# Designing a minibinder for a phage gp6-like head-tail connector protein

The surface this binder covers on the phage gp6-like head-tail connector protein is mostly helical. A nonpolar patch of leucine, phenylalanine and isoleucine lies beside an exposed serine, with arginines to one side and glutamates and aromatic residues to the other. The 79-residue binder reaches it with its first two helices.

Target sequence: MIDRVKERIKKRLSDEEINDDVMDEINQIVTDRLCLRLGVSEDAFPTLFESIVVDACVKAWRKCYYEGVSSEGVGSLSNTFIDDVLAEYASEIDSWVNANESSKKRTVHFL

Starting binder: SPDPLVILLAIFLEKGNYPPFRIESFIQYAKETPNISKKDLEMAKSIVESIIKKVKSKEARELLEELKSLLEKRIKEAN

Folding the sequences together gives this model.
Amino acid sequence: MIDRVKERIKKRLSDEEINDDVMDEINQIVTDRLCLRLGVSEDAFPTLFESIVVDACVKAWRKCYYEGVSSEGVGSLSNTFIDDVLAEYASEIDSWVNANESSKKRTVHFL
Amino acid sequence: SPDPLVILLAIFLEKGNYPPFRIESFIQYAKETPNISKKDLEMAKSIVESIIKKVKSKEARELLEELKSLLEKRIKEAN
Repeated sequence: MIDRVKERIKKRLSDEEINDDVMDEINQIVTDRLCLRLGVSEDAFPTLFESIVVDACVKAWRKCYYEGVSSEGVGSLSNTFIDDVLAEYASEIDSWVNANESSKKRTVHFL
Repeated sequence: SPDPLVILLAIFLEKGNYPPFRIESFIQYAKETPNISKKDLEMAKSIVESIIKKVKSKEARELLEELKSLLEKRIKEAN
């Protein structure tokens, strides 16, 4: 997942000079936020969402650039900032979560 | 509840925008996920066929045909 996603991000931003450290930080932040919202660990990250990570990272990088966020500021990006970047994909995230919540509710209900 | 492939493909169809990079992830998931029921594979194929009728991009259409072929192969193997 990591190498595949990173290569695809670089392809979409090929006309821009990208700091690799900044891109890696954005990739990690987006991935971490999406894992939290999906209720999965990074090791269990669903392949269906890899294209969403790629697109969100491209959008996050451009938003940081447009808003003048420094390389150091990338490490402090808020959950609101990342959720705004992921907003286009809310239906996909919510639908995946709802499927898992039904399973978890059934499990919790029986305990 | 249906496999996440079916759910996300249904959302993809509804949105009406079919960028190739999203289709590539559907293909990768279908290649890597061995335990999708025959029923869900058939539902996914039906949704892909509906998207193919609407798609205008040659690149997106070619990827959707690849996904359709993969789903057809897996449906045969599920028997």

All structures and binding outcomes here are computational estimates, and none has been measured. Each design is compared with the reference, meaning the best design so far, and every mutation is in the binder.

## F26Y/K53S

Binder F26, in helix 2, rests against target L48, while K53 in helix 3 has no consistent contact. The pair is predicted to be very harmful, and the binder no longer settles into a reliable position. A hydroxyl may be awkward next to the leucine, but K53S could also contribute.

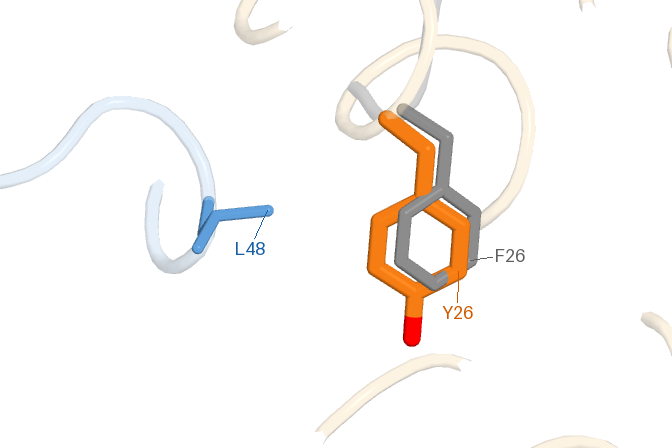
F26Y beside target L48, with the old side chain in gray, the new one in orange and target residues in blue. Each close-up shows one of several predicted models, with close polar atoms joined by dashes; only those that persist from model to model count as bonds in the text.

## S25D

Binder S25, in helix 2, hydrogen-bonds to both the side chain and backbone of target S51. With aspartate, the design ranks far lower. No dependable complex emerges, perhaps because a carboxylate is costly to bury and cannot donate a hydrogen bond as a hydroxyl does.

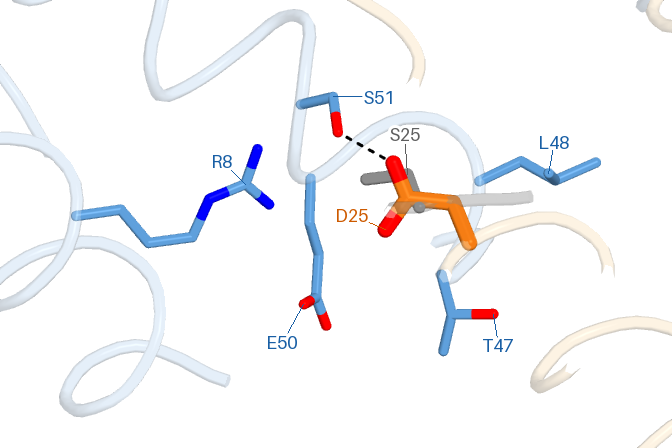
S25D with target R8, L48 and S51.

## Y29Q

One turn further along, binder Y29 lies against target L48. The modelled interaction gets weaker with glutamine. Q29 keeps that contact and hydrogen-bonds to the L48 backbone, but binder R22 loses touch with target Y89, and binder E24 loses its salt bridge to target R8. A polar amide may suit this leucine surface poorly.

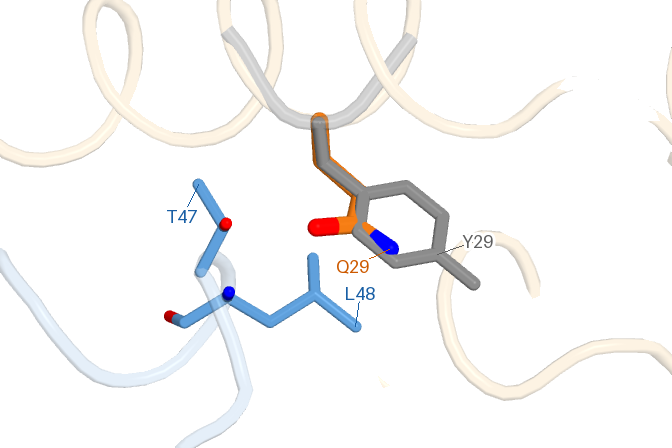
Y29Q with target T47 and L48.

## R22F

Binder R22, in helix 2, hydrogen-bonds to target S51, lies along I52 and Y89, and forms a salt bridge with E92. Phenylalanine is predicted to diminish binding sharply. The binder's placement becomes uncertain, probably because the ring can replace neither the hydrogen bond nor the charge pairing.

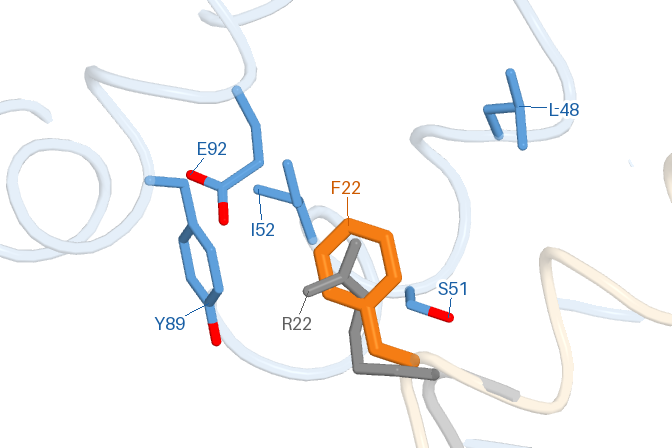
R22F among target S51, I52, Y89 and E92.

## R22A

Alanine trims the same arginine, which spans target S51, I52, Y89 and E92, to a methyl group. This also ranks far lower, with no credible binding arrangement. Since a small side chain fares badly too, the likely issue is the loss of arginine's interactions, beyond any crowding by phenylalanine.

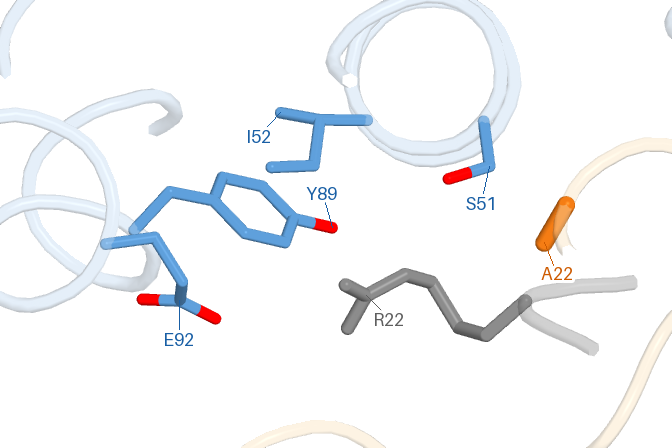
R22A with target S51, I52, Y89 and E92.

## N17E/S25T

Binder N17 sits in a loop without steady target contact, and S25 hydrogen-bonds to target S51. Together the mutations are predicted to be helpful, and this design becomes the reference.

E17 stays clear of the target. T25 keeps the bond to the S51 backbone, gains one to target R8, and nestles against L48 and S51. Threonine plausibly adds packing while preserving the hydroxyl, though its effect cannot be separated from that of N17E.

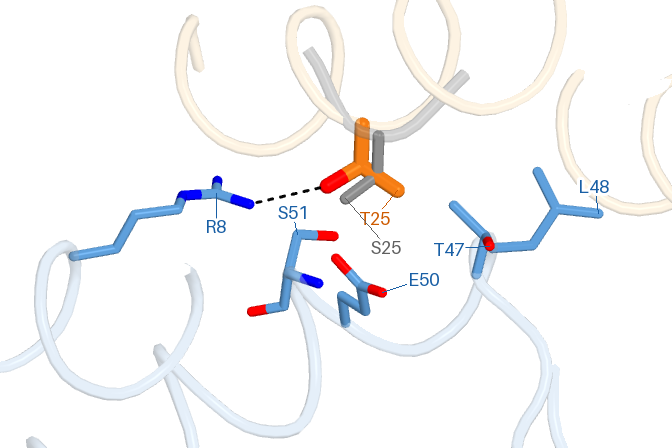
S25T with target R8, L48 and S51.

## K15E

In helix 1, binder K15 hydrogen-bonds to the backbone of target E88 and forms a salt bridge with E92. Reversing the charge is predicted to be very harmful. No well-defined complex remains, as might be expected when an acid faces these glutamates in place of a positive hydrogen-bond donor.

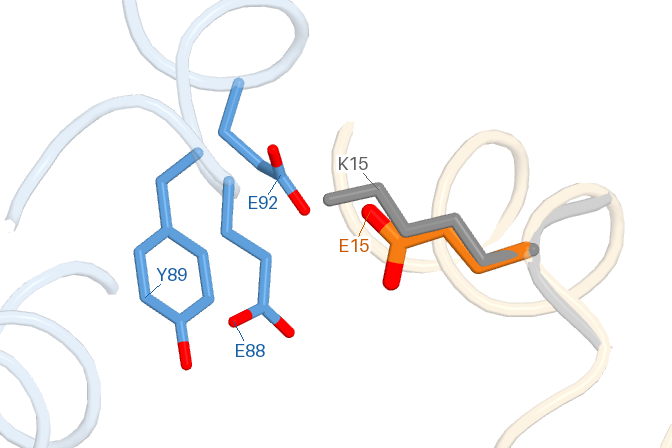
K15E, overlaid on the reference pose, with target E88, Y89 and E92.

## K15G/Q28E

Binder K15 engages target E88 and E92, while Q28 in helix 2 leans on target R4. The combination ranks far below the reference and leaves the binding position unresolved. Glycine removes the lysine's interactions and may loosen helix 1, although Q28E may share responsibility.

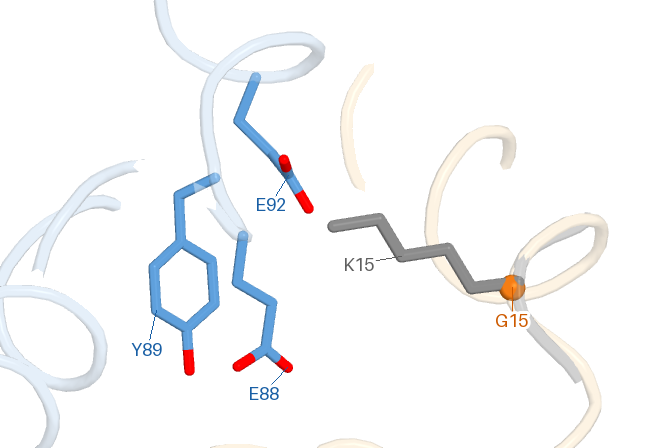
K15G, overlaid on the reference pose, with target E88, Y89 and E92.

## F21R/Y29W

Binder F21, in helix 2, touches target R12, S51 and D55, and its backbone hydrogen-bonds to R8. Binder Y29 covers target T47 and L48. The modelled interaction gets much weaker, with no reliable docking. The new arginine could be repelled by the target's arginines, or tryptophan could be too bulky; the pair does not tell us which.

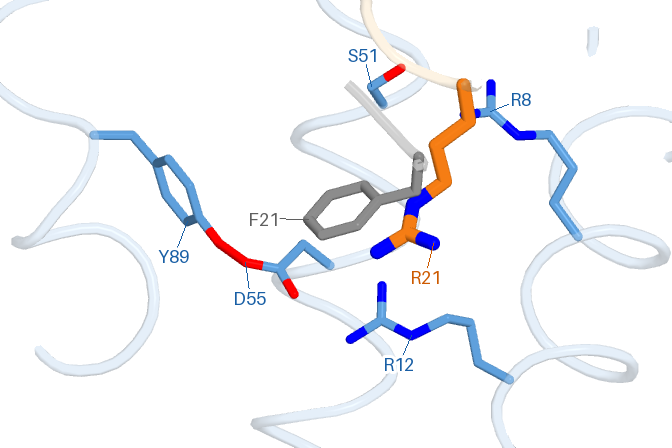
F21R with target R8, R12, S51 and D55.

## T25S/F26Y

Binder T25 contacts target R8, L48 and S51, and neighbouring F26 also touches L48. Changing both is predicted to diminish binding greatly, leaving no clear bound arrangement. The starting design docks with serine at 25, and both designs carrying F26Y lose their placement. That casts suspicion on the tyrosine, though it is never tested alone.

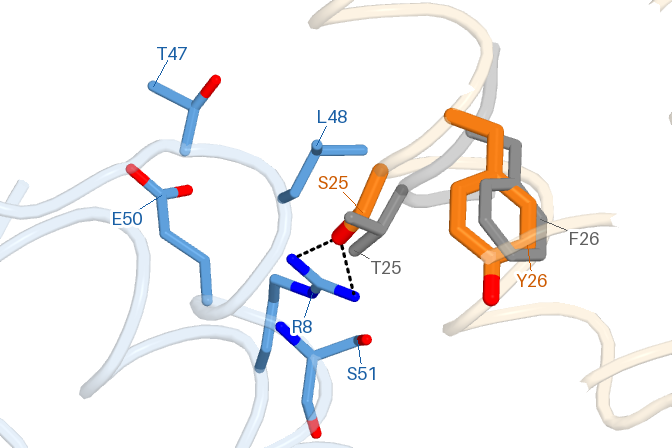
T25S/F26Y with target R8, L48 and S51.

## Y29V

Valine replaces the binder tyrosine lying over target T47 and L48. The modelled interaction gets much stronger, so Y29V joins N17E/S25T in the reference.

V29 touches the same residues, so the contacts alone do not explain the gain. Taken with Y29Q, it suggests that a compact, nonpolar side chain fits this spot better than a long or polar one.

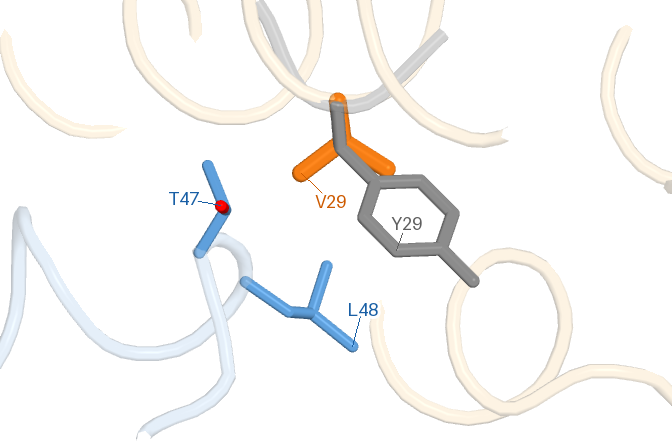
Y29V with target T47 and L48.

## Q28E/V29Y

Binder Q28 rests against target R4 and T47, and V29 against T47 and L48. This design ranks far lower. E28 gains a salt bridge to R4 but leaves T47, while Y29 keeps valine's partners. The contact between binder R22 and target Y89 disappears, as does the salt bridge between binder E24 and target R8.

Undoing Y29V could account for much of the drop, so the effect of E28 is unclear. Its new salt bridge does not make up the difference.

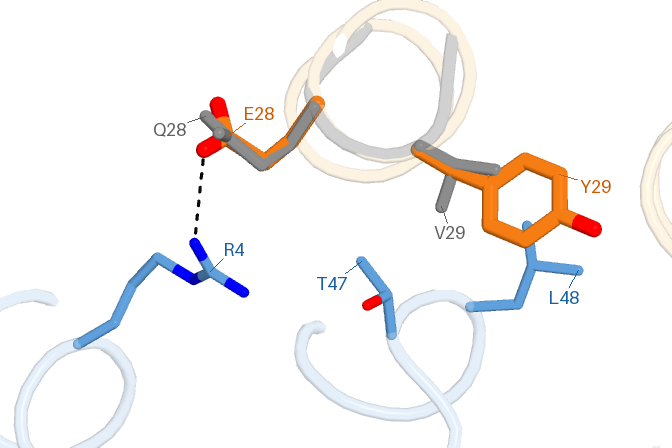
Q28E/V29Y with target R4, T47 and L48.

## P4L/Q28W

Binder P4, early in helix 1, sits against target W96, and Q28 touches target R4 and T47. Enlarging both is predicted to be very harmful. The binder finds no convincing position, possibly because one or both larger side chains crowd the edges of the interface.

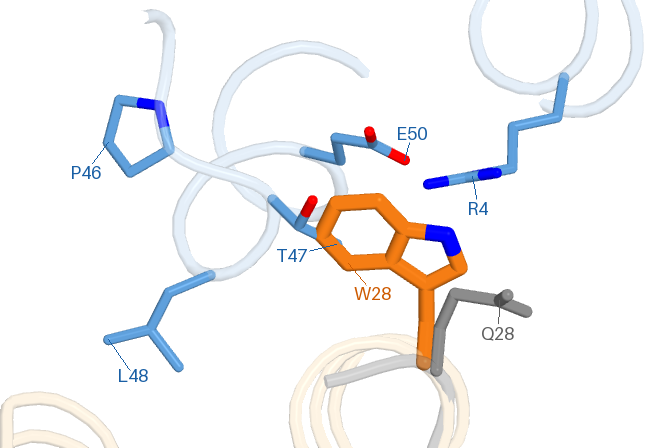
Q28W, overlaid on the reference pose, with target R4, T47 and L48.

## T25D

Binder T25 hydrogen-bonds to target R8 and the S51 backbone while touching L48. Aspartate is predicted to diminish binding severely, again without a settled complex. This echoes S25D: even with R8 nearby, the site seems to prefer a neutral hydroxyl to a negative charge.

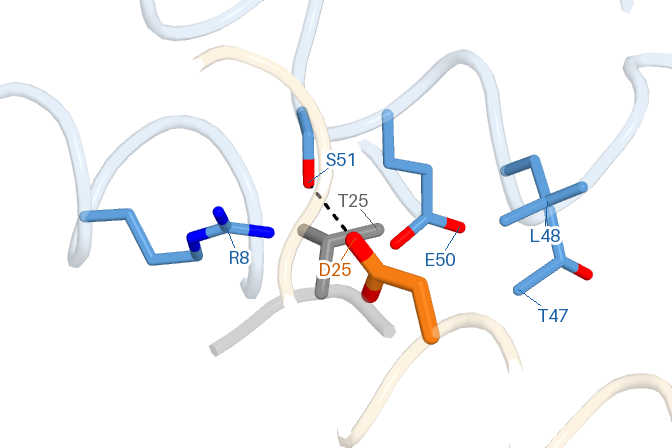
T25D with target R8, L48, E50 and S51.

## P4H

Here the only change is to binder P4, the proline against target W96. Histidine ranks far lower, and the docking becomes unreliable. Proline's compact ring may fit the tryptophan face especially well, or it may help shape the start of helix 1.

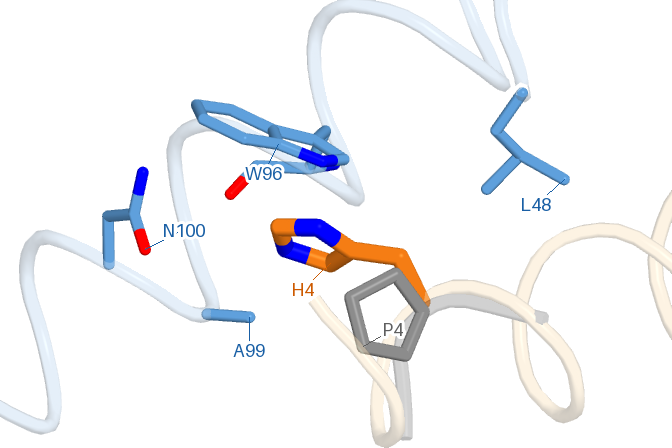
P4H, overlaid on the reference pose, with target L48, W96, A99 and N100.

## I7Y/E32S

Binder I7, in helix 1, only grazes target S95 and A99. Binder E32, in helix 2, forms a salt bridge with target R4 and a hydrogen bond with T47. With both replaced, the modelled interaction gets much weaker.

Y7 makes fuller contact with S95 and A99, but S32 has no steady partner, and binder R22 loses target Y89. Losing the glutamate's interactions may outweigh the added packing, though the tyrosine could itself be disruptive.

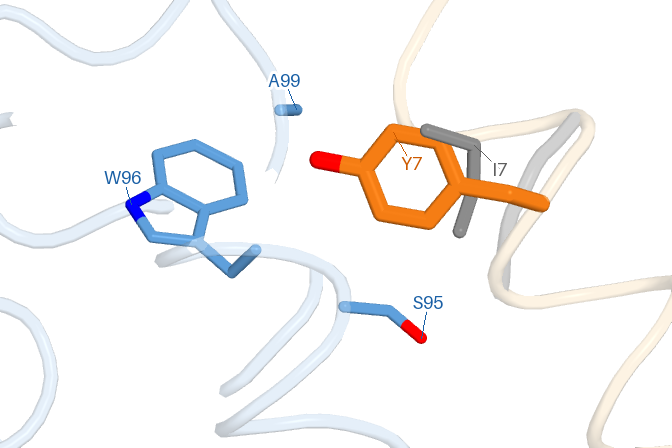
I7Y with target S95, W96 and A99.

## R22K

Lysine keeps the positive charge of binder R22, which contacts target S51, I52, Y89 and E92. Even so, it is predicted to be very harmful, and no trustworthy complex forms. Charge alone appears insufficient. Arginine's longer reach and flat, branched tip probably let it engage S51 and E92 together, which none of its replacements could easily do.

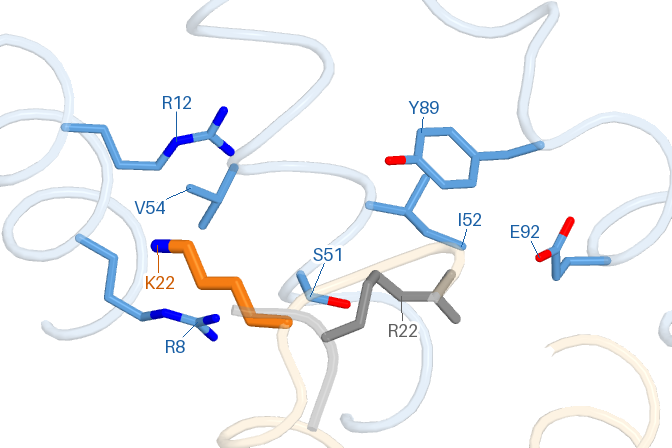
R22K, overlaid on the reference pose, with target S51, I52, Y89 and E92.

## L8F/Q28N

Binder L8, in helix 1, lies against target L48, F49 and E92, while Q28 touches target R4 and T47. The pair is predicted to boost binding and is carried forward.

F8 keeps leucine's partners, and N28 retains R4 but not T47. Binder E24 gains a salt bridge to target K11, while binder F21 loses its backbone bond to target R8 and binder R22 loses target I52. The larger ring may fill the nonpolar patch better, but neither mutation is tested alone.

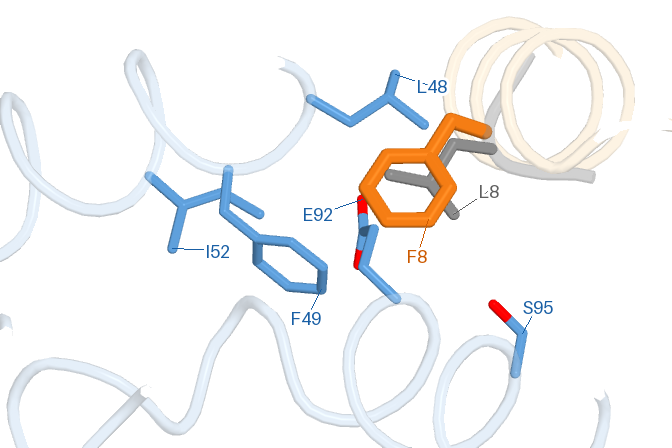
L8F with target L48, F49, I52 and E92.

## The final design

The best design overall carries L8F/N17E/S25T/Q28N/Y29V. It ranks far higher than the starting binder, and its interface is predicted with confidence.

Final binder: SPDPLVIFLAIFLEKGEYPPFRIETFINVAKETPNISKKDLEMAKSIVESIIKKVKSKEARELLEELKSLLEKRIKEAN

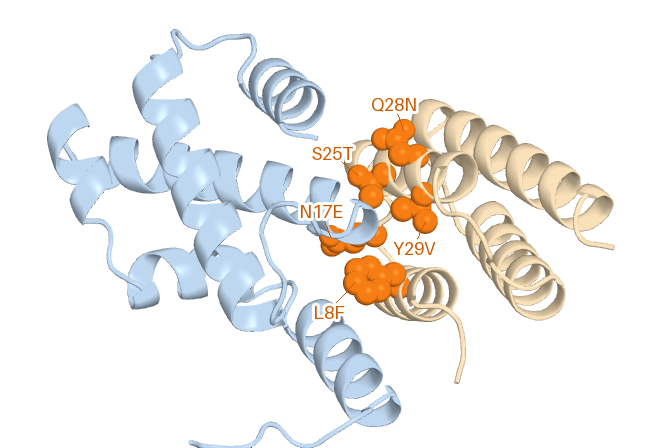
The final complex, with the target in pale blue, the binder in pale orange and side chains that differ from the start as orange spheres.

## What this target wants from a binder

The predictions favor nonpolar cover around target L48, supplied by binder F8, F26 and V29 together with T25. Position 29 does best with compact valine, while position 8 accommodates an aromatic ring. Position 25 suits a small hydroxyl-bearing residue that can hydrogen-bond to target S51. Proline is preferred at position 4, against target W96.

Around that patch, the predictions favor matched charges. Binder K15 and R22 both pair with target E92, and at position 22 even lysine is a poor substitute. On the basic side, binder E24 pairs with target R8 and K11, and binder E32 with target R4, though neither glutamate is tested alone. Binder I11 against target S91 and E92, F21 against R12, S51 and D55, and N28 against R4 complete the modelled interface.

The clearest things to avoid, by these predictions, are an acid at binder position 15 or 25, replacing R22, histidine at 4, and glutamine or tyrosine at 29. Tyrosine at 26, arginine at 21, tryptophan at 28 or 29 and serine at 32 also deserve caution, but that evidence comes only from paired mutations.